# Substitutions in a minibinder against a phosphate transport regulator

The target was a phosphate transport regulator from Methanobacteriales, or possibly one domain of it.

Target sequence: MKNLFKRESKVEEYSKDHVETVYRCVNQLNVLMKHFYENDFESIEKTAQEIADLEHEADIIRRKMEIEFFNGAFLPFDREDRIILAEEVDSVADMTEETGFGICLSKINFPTIYKTDFMELTESVQNTVSALKKCIELLSEDLGQALDTAHEVESLEDVVDKIERKILRRLYEDYKKGEIDILTHIELKSTVLRIGNIADRAENASDRVPIIVAKRKG

The site considered here was almost entirely helical, with acidic, basic and nonpolar side chains. The binder was a helical protein of 65 residues.

Starting binder sequence: RRRRSRYRRLVRRLARHLKHGSSADIRRIRRAAIASGISAEEFDIIYSGMKYLAKHSPSFRRLLR

Predicted complex (target, then binder):
């Protein structure tokens, strides 16, 4: 009994550290994007490495949680949901790293006409992941607020989806008009889809929260 | 591509059911959830918990909108 509560407390501490590290990945992607707008390829490469290091740190924390689960943290049916939640939160960092790496490899010059659109997209994704972080932190503190924040993540991801669609339409139309070449269209489209996928993965993680709460009350 | 999780779909369908649904509707939702790979036992626990939360949690009722 005492050992079980100690392990659950460790998992809650690791979960907060994990999602904080995941959020830091997304913050660094926003920094990478600023370098991309300036075509500062050296800083892009450096920041992409910083994101990779943070993703690695997040994965280490997730593995520490798995050790506690293996050693008996939480009851079995709660444990499964907590394992899946941790994996889904970790996937936000994975996608963030993939996005940064993709930009690093593309080597294209960023067309300044899209700067405002891309800033709107990345800020909306940062807001979505910030809400996920709050949601995860509240799970051990206030289930009602955790549910409210899970709903907020869903609403924020809807905003991301709308911005993503707008940018994709603009990229396609500009390509058809000959305003950007095929390489630029392909690389920017891939970047937009990857950035949007970060928010989608955040929403996938938050979808576990109503399930966890419902199972505790069922 | 952007994907909806089977659990997100389930929660949204159950939310609509709890707001407006009927008994025939819940049977269809259950069959679809099981076909997607959610166990019958897991479905029943989730549904029971959502019914409780719809009755007792203002925060959860906001999710139903």
């Amino acid at each position: 009994m005492k050992n079980l509560f100690k392990r659950e407390s460790k998992v809650e501490e690791y979960s907060k550290d994990h999602v904080e590290t995941v959020y830091r990945c997304v913050n660094q992607l926003n920094v990478l994007m600023k370098h991309f707008y300036e075509n500062d390829f050296e800083s892009i490469e450096k920041t992409a490495q910083e994101i990779a290091d943070l993703e690695h740190e997040a994965d280490i924390i997730r593995r520490k949680m798995e050790i506690e689960f293996f050693n008996g943290a939480f009851l079995p049916f709660d444990r499964e949901d907590r394992i899946i939640l941790a994996e889904e939160v970790d996937s936000v960092a994975d996608m963030t790293e993939e996005t940064g790496f993709g930009i690093c490899l593309s080597k294209i010059n960023f067309p300044t006409i899209y700067k405002t659109d891309f800033m709107e997209l990345t800020e909306s994704v940062q807001n979505t992941v910030s809400a996920l972080k709050k949601c995860i932190e509240l799970l051990s503190e206030d289930l009602g607020q955790a549910l409210d924040t899970a709903h907020e993540v869903e609403s924020l991801e809807d905003v991301v989806d709308k911005i993503e669609r707008k940018i994709l339409r603009r990229l396609y139309e500009d390509y058809k008009k000959g305003e950007i070449d095929i390489l630029t269209h392909i690389e920017l489209k891939s970047t937009v889809l990857r950035i949007g996928n970060i928010a989608d993965r955040a929403e996938n993680a938050s979808d576990r929260v109503p399930i966890i709460v419902a199972k505790r009350k069922g | 591509r952007r994907r909806r999780s089977r659990y997100r779909r389930l929660v949204r369908r159950l939310a609509r059911h709890l707001k407006h649904g009927s008994s025939a509707d819940i049977r269809r939702i259950r069959r679809a959830a099981i076909a997607s790979g959610i166990s019958a036992e897991e479905f029943d626990i989730i549904y029971s918990g959502m019914k409780y939360l719809a009755k007792h949690s203002p925060s959860f009722r906001r999710l139903l909108r």

Each mutant was made from, and compared with, the best design so far, termed the incumbent. All structures, and all gains, losses and neutral effects, were computed rather than measured. The starting design could not be placed on the target with confidence.

## 1. Y52Q and S59N

With Y52Q and S59N present, the binder's hold on the target was predicted to loosen. The substitutions removed an aromatic ring from helix 3 and exchanged a hydroxyl for an amide in helix 4. Neither design had a reliable pose, so contacts could not explain the loss, and both substitutions were discarded.

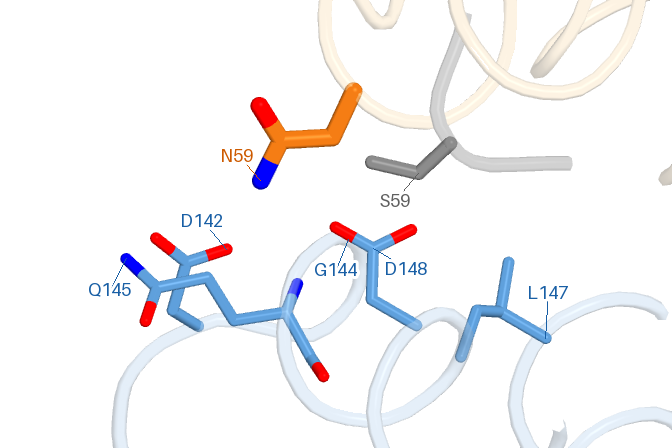
S59N near target G144, Q145 and D148, with the old side chain in gray, the new one in orange and target residues in blue. Throughout, dashed lines are the polar contacts of just the one model drawn; the text goes by what most predictions agree on, which may be fewer bonds.

## 2. L63R

When the binder acquired L63R, the modelled complex was less stable. A nonpolar side chain in helix 4 became long and positively charged, but its partners could not be identified because the binder's placement remained uncertain. The starting design stayed the incumbent.

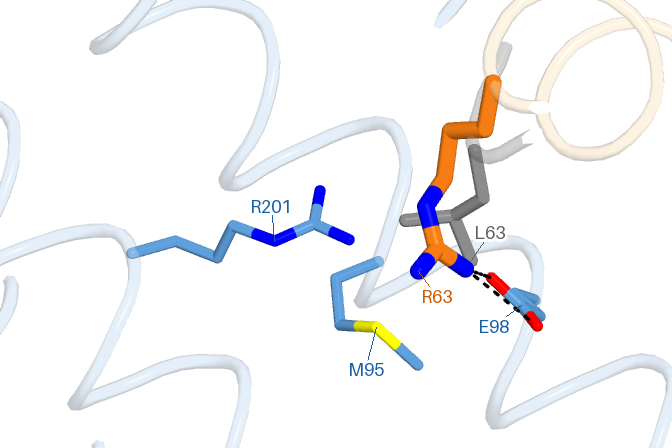
L63R near target M95, E98 and R201, with the earlier binder superimposed on the mutant's pose.

## 3. R8Q and I45R

For the R8Q and I45R mutant, binding was expected to be stronger than the incumbent's. A well-defined pose emerged. In helix 1, binder Q8 hydrogen-bonded to the backbone of target N204 and rested against D207. In helix 3, binder R45 lay against target F77, K215 and G218 and hydrogen-bonded to the K215 backbone. Neither substitution could be credited alone, and both were carried forward.

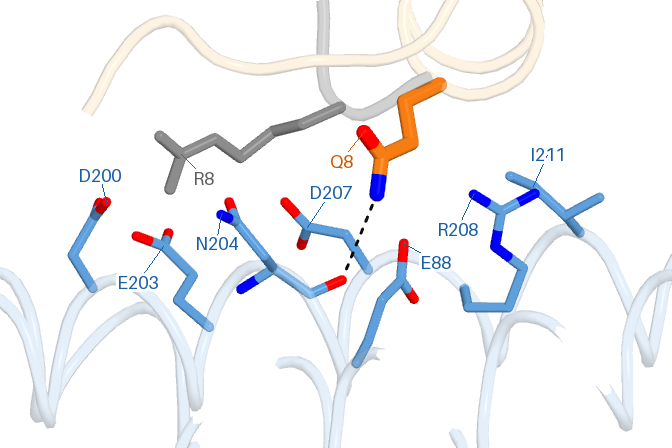
R8Q near target D200, E203, N204 and D207.

## 4. G49W and L63V

According to the model, G49W with L63V likely diminished binding greatly. Binder G49, in helix 3, had only grazed target A214, K217 and G218, while binder L63 had packed against target L147, H151 and P210. The mutant had no dependable pose. Tryptophan may have been too bulky for so close an approach, or valine too short to reach leucine's partners. Neither was kept.

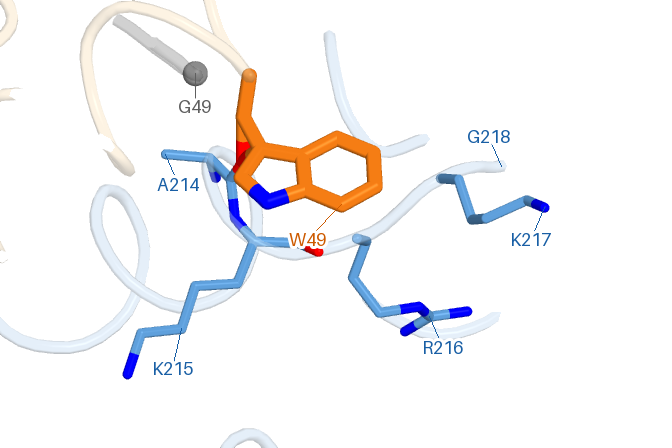
G49W near target A214, K215, K217 and G218.

## 5. I46E

I46E was predicted to be highly unfavorable for binding. In helix 3, binder I46 had leaned on target K215, and with glutamate there the binder could no longer be placed reliably. Although glutamate can pair with lysine, the result suggested that this position needed nonpolar contact, probably with the lysine's hydrocarbon stem. I46 was retained.

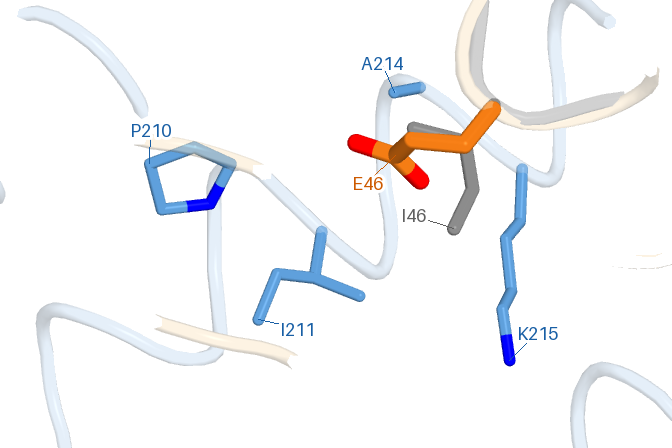
I46E near target I211, A214 and K215, with the mutant superimposed on the earlier design's pose.

## 6. Y7L and Q8R

Taking on Y7L and Q8R produced essentially no change in computed binding. Leucine at binder position 7 contacted target I211 as tyrosine had. Binder R8 stayed against target D207 but lacked glutamine's hydrogen bond to the N204 backbone. Elsewhere, binder R1 lost its salt bridges with target E157 and D158, while binder E42 moved clear of the like-charged target E80. These changes may have offset one another. The incumbent was unchanged.

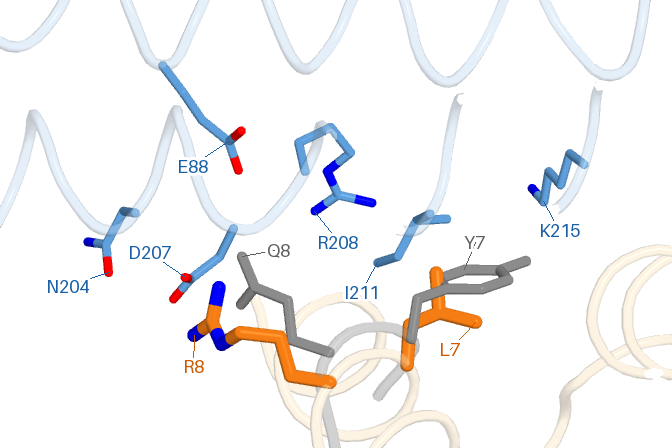
Y7L and Q8R near target N204, D207, R208 and I211.

## 7. R65H

With R65H in place, the binder's grip was predicted to stay about the same. Neither side chain at this C-terminal loop position touched the target consistently. Binder R1 lost its salt bridge with target D158, and binder Q8 its hydrogen bond to the backbone of target N204, at no evident cost. The substitution was not adopted.

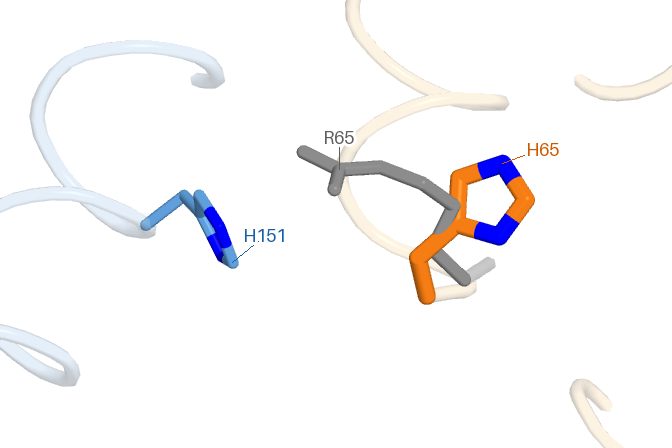
R65H shown with target H151.

## 8. R1D

Once the binder acquired R1D, the complex was computed to be less stable. From the N-terminal loop, binder R1 had formed salt bridges with target E157, D158, D161 and E203. Aspartate would presumably be repelled by this acidic patch, and the mutant's pose became uncertain. R1 was retained.

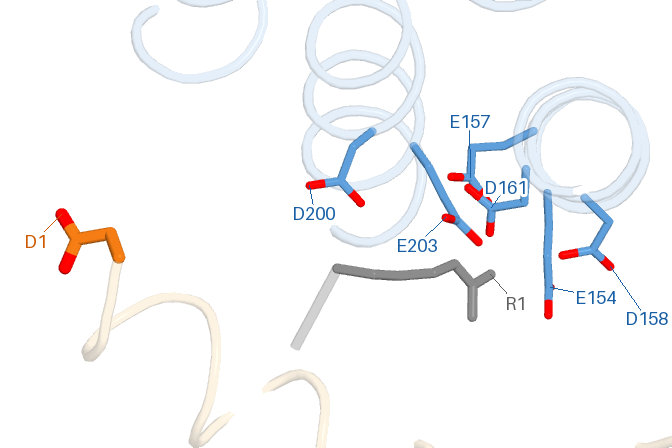
R1D near target E157, D158, D161 and E203, with the mutant overlaid on the earlier design's pose.

## 9. F60G

The F60G mutant was expected to bind more weakly than the incumbent. Binder F60, in helix 4, had rested on target L147, and the mutant lacked a well-defined placement. Glycine removed the ring that made this nonpolar contact and, being flexible, may also have destabilized the helix. The substitution was discarded.

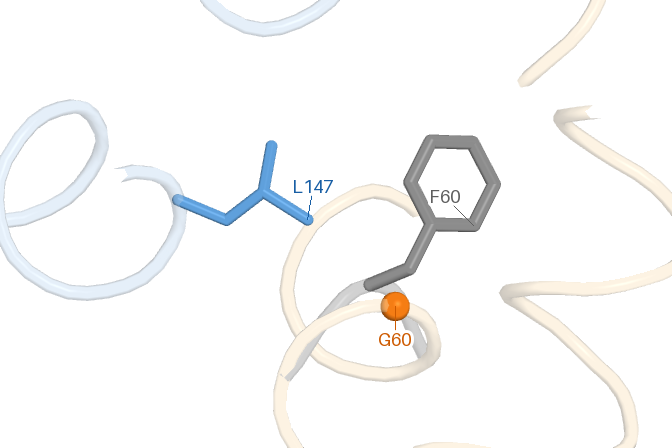
F60G beside target L147.

## 10. M50F and L63R

The model indicated that M50F with L63R likely enhanced binding. In helix 3, binder M50 had only brushed target A214, whereas F50 packed against both P210 and A214. Binder R63 gave up leucine's contact with target L147, stayed against H151 and P210, and formed a salt bridge with E154. Among other shifts, binder R12 paired with target D207.

Fuller nonpolar packing and the new charge pairs were both plausible contributors. L63R had been unfavorable in the predictions for mutant 2, so its effect may have depended on the rest of the binder holding it near target E154. Both substitutions were carried forward.

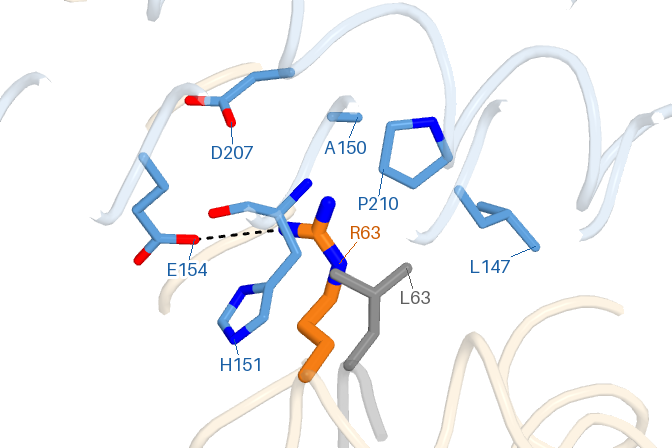
L63R near target L147, H151, E154 and P210.

## 11. Q8R

Q8R was approximately neutral for predicted binding. Binder Q8 had lain against target N204 and D207, hydrogen-bonding to the latter. Arginine formed salt bridges with target D200, E203 and D207 and a hydrogen bond with N204. However, binder R12 lost its salt bridge with target D207, and binder R1 and R45 lost packing against target D161 and G218, respectively. The new contacts appeared to come at the expense of existing ones, and Q8 stayed.

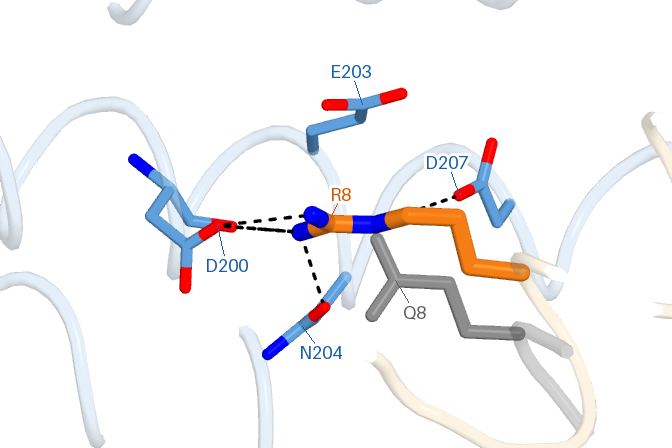
Q8R among target D200, E203, N204 and D207.

## 12. R6P

Introducing R6P resulted in a predicted improvement in binding. Neither residue at this position, early in helix 1, made lasting contact with the target, so contacts did not explain the gain. Proline restricts the backbone and is often tolerated near the start of a helix, and it may have helped orient the N-terminal segment. This mutant became the incumbent.

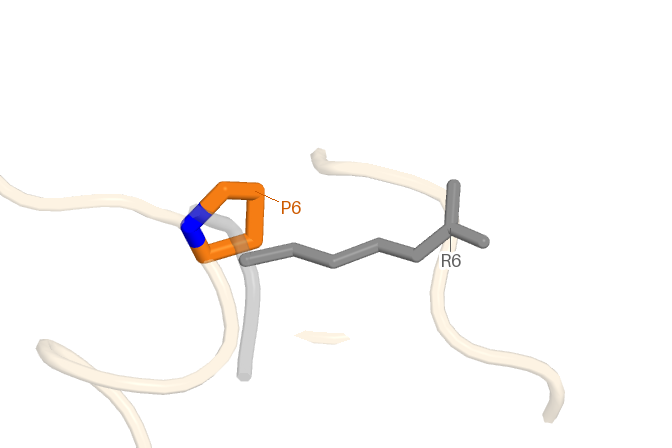
R6P on the binder, with no target residue near enough to be drawn.

## 13. Q8R and V11L

With Q8R and V11L present, the binder's hold was predicted to tighten. In helix 1, binder V11 had touched target I211, whereas the longer leucine reached D207 and P210. Binder R8 again paired with target D200, E203 and D207, while binder R12 lost its salt bridge with D207 and binder S5 its hydrogen bond with target N204. Since Q8R alone had been neutral before R6P was added, V11L seemed the likelier contributor, although this mutant did not isolate it. Both were carried forward.

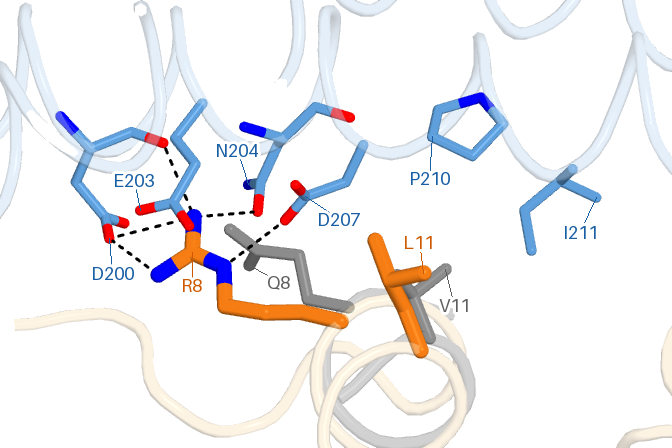
Q8R and V11L near target D200, E203, D207, P210 and I211.

## 14. R63Q

When the binder acquired R63Q, the modelled complex was far less stable. Glutamine remained against target H151 and hydrogen-bonded to it and to D148, but arginine's salt bridge with E154 disappeared. Hydrogen bonds from a neutral side chain apparently could not replace that charge pair. R63 was retained.

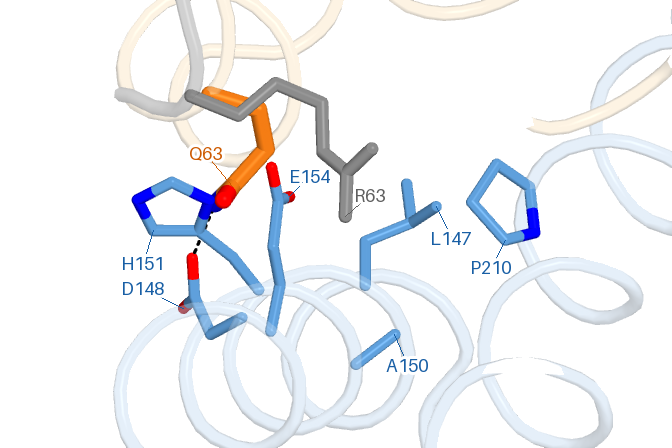
R63Q near target D148, H151 and E154.

## 15. R8Q

For the R8Q mutant, binding was expected to exceed the incumbent's. Glutamine gave up arginine's salt bridges, settling against target N204 and D207 with a hydrogen bond to D207. Meanwhile, binder R1 gained salt bridges with target E157 and D200 and packed against D200. R8 may have competed with other binder arginines for the same carboxylates, a trade that was even in mutant 11 but costly with P6 and L11 present.

R8Q was carried forward. The new incumbent differed from mutant 12 only by V11L, which supported a predicted benefit from the leucine itself.

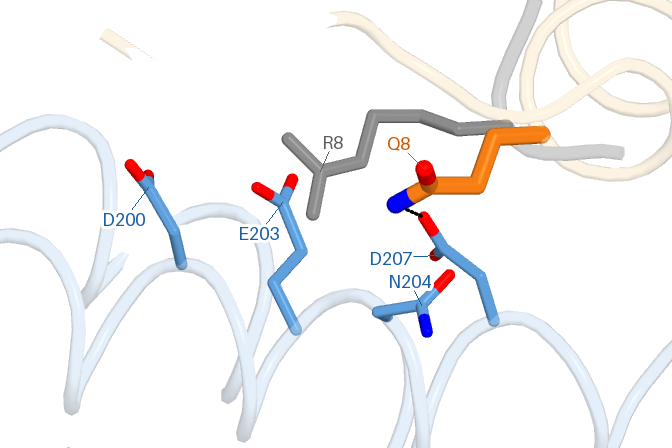
R8Q among target D200, E203, N204 and D207.

## 16. R63L

In the model, R63L likely diminished binding by a wide margin. Leucine touched target P210 but lost arginine's contact with H151 and its salt bridge with E154. Binder R12 also lost its pairing with target E154, and binder R1 with target D200. New packing of binder L53 on target K217 and binder F60 on target L147 did not compensate. Together with R63Q, this suggested that the established interface depended on the positive charge of R63, which was kept.

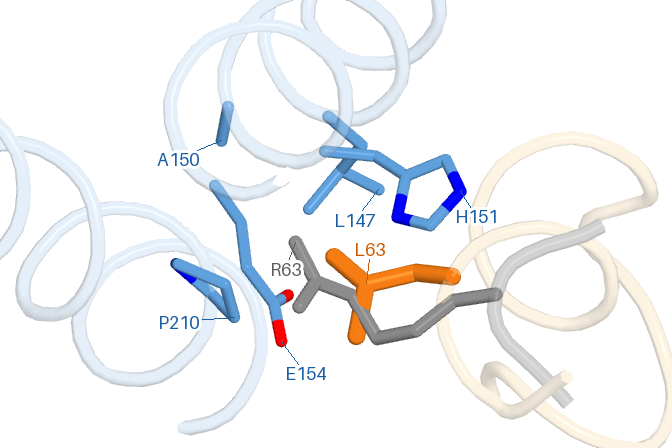
R63L near target L147, H151, E154 and P210.

## 17. I46W and R62H

I46W with R62H was computed to be highly unfavorable for binding. Binder I46 had nestled against target I211 and K215, and binder R62, in helix 4, had formed a salt bridge with target D148. The mutant could not be positioned with confidence. Crowding by tryptophan, loss of charge with the mostly neutral histidine, or both could have been responsible. Neither substitution was adopted.

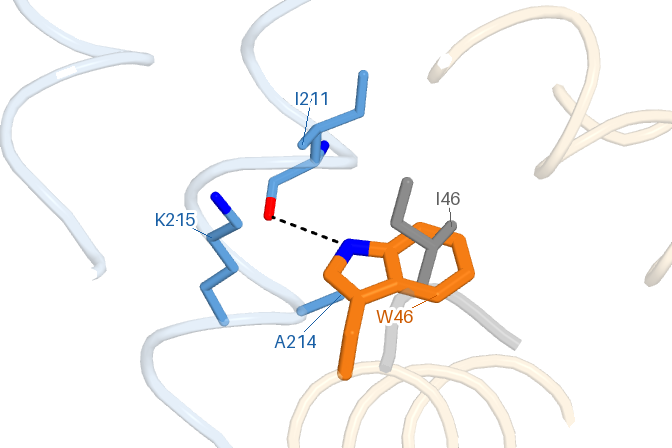
I46W near target I211, A214 and K215.

## The final design and the target's preferences

Mutant 15 was the best design overall. It carried R6P, R8Q, V11L, I45R, M50F and L63R, had a confidently modelled interface, and was predicted to bind far better than the starting design.

Final binder sequence: RRRRSPYQRLLRRLARHLKHGSSADIRRIRRAAIASGISAEEFDRIYSGFKYLAKHSPSFRRRLR

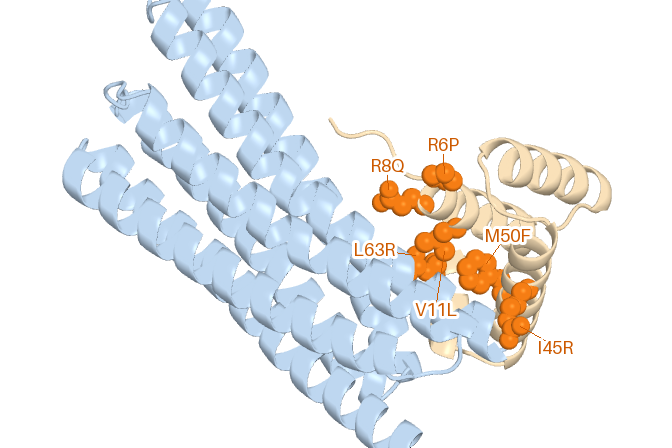
The final complex, with the target in pale blue, the binder in pale orange and side chains that differ from the start as orange spheres.

The predictions favored arginines facing the target's acidic surface: binder R63 at target E154, and binder R1 among target E157, D161, E164 and D200. Binder R12 and R62 also formed salt bridges, although neither was tested alone. More charge was not always preferred, since glutamine at binder position 8 matched or surpassed arginine.

They also favored nonpolar side chains, binder L11, I46 and F50, over target P210, I211, A214 and K215. Nearby, binder R45 hydrogen-bonded to the backbone of target K215, although it and F50 were each introduced only as part of a pair. Proline was preferred to arginine at binder position 6, and phenylalanine to glycine at position 60.

The changes to avoid, as predicted, were acidic residues at binder positions 1 and 46 and, once the interface had formed, glutamine or leucine at position 63. Tryptophan at positions 46 and 49 also appeared risky, although each was tested only alongside another substitution.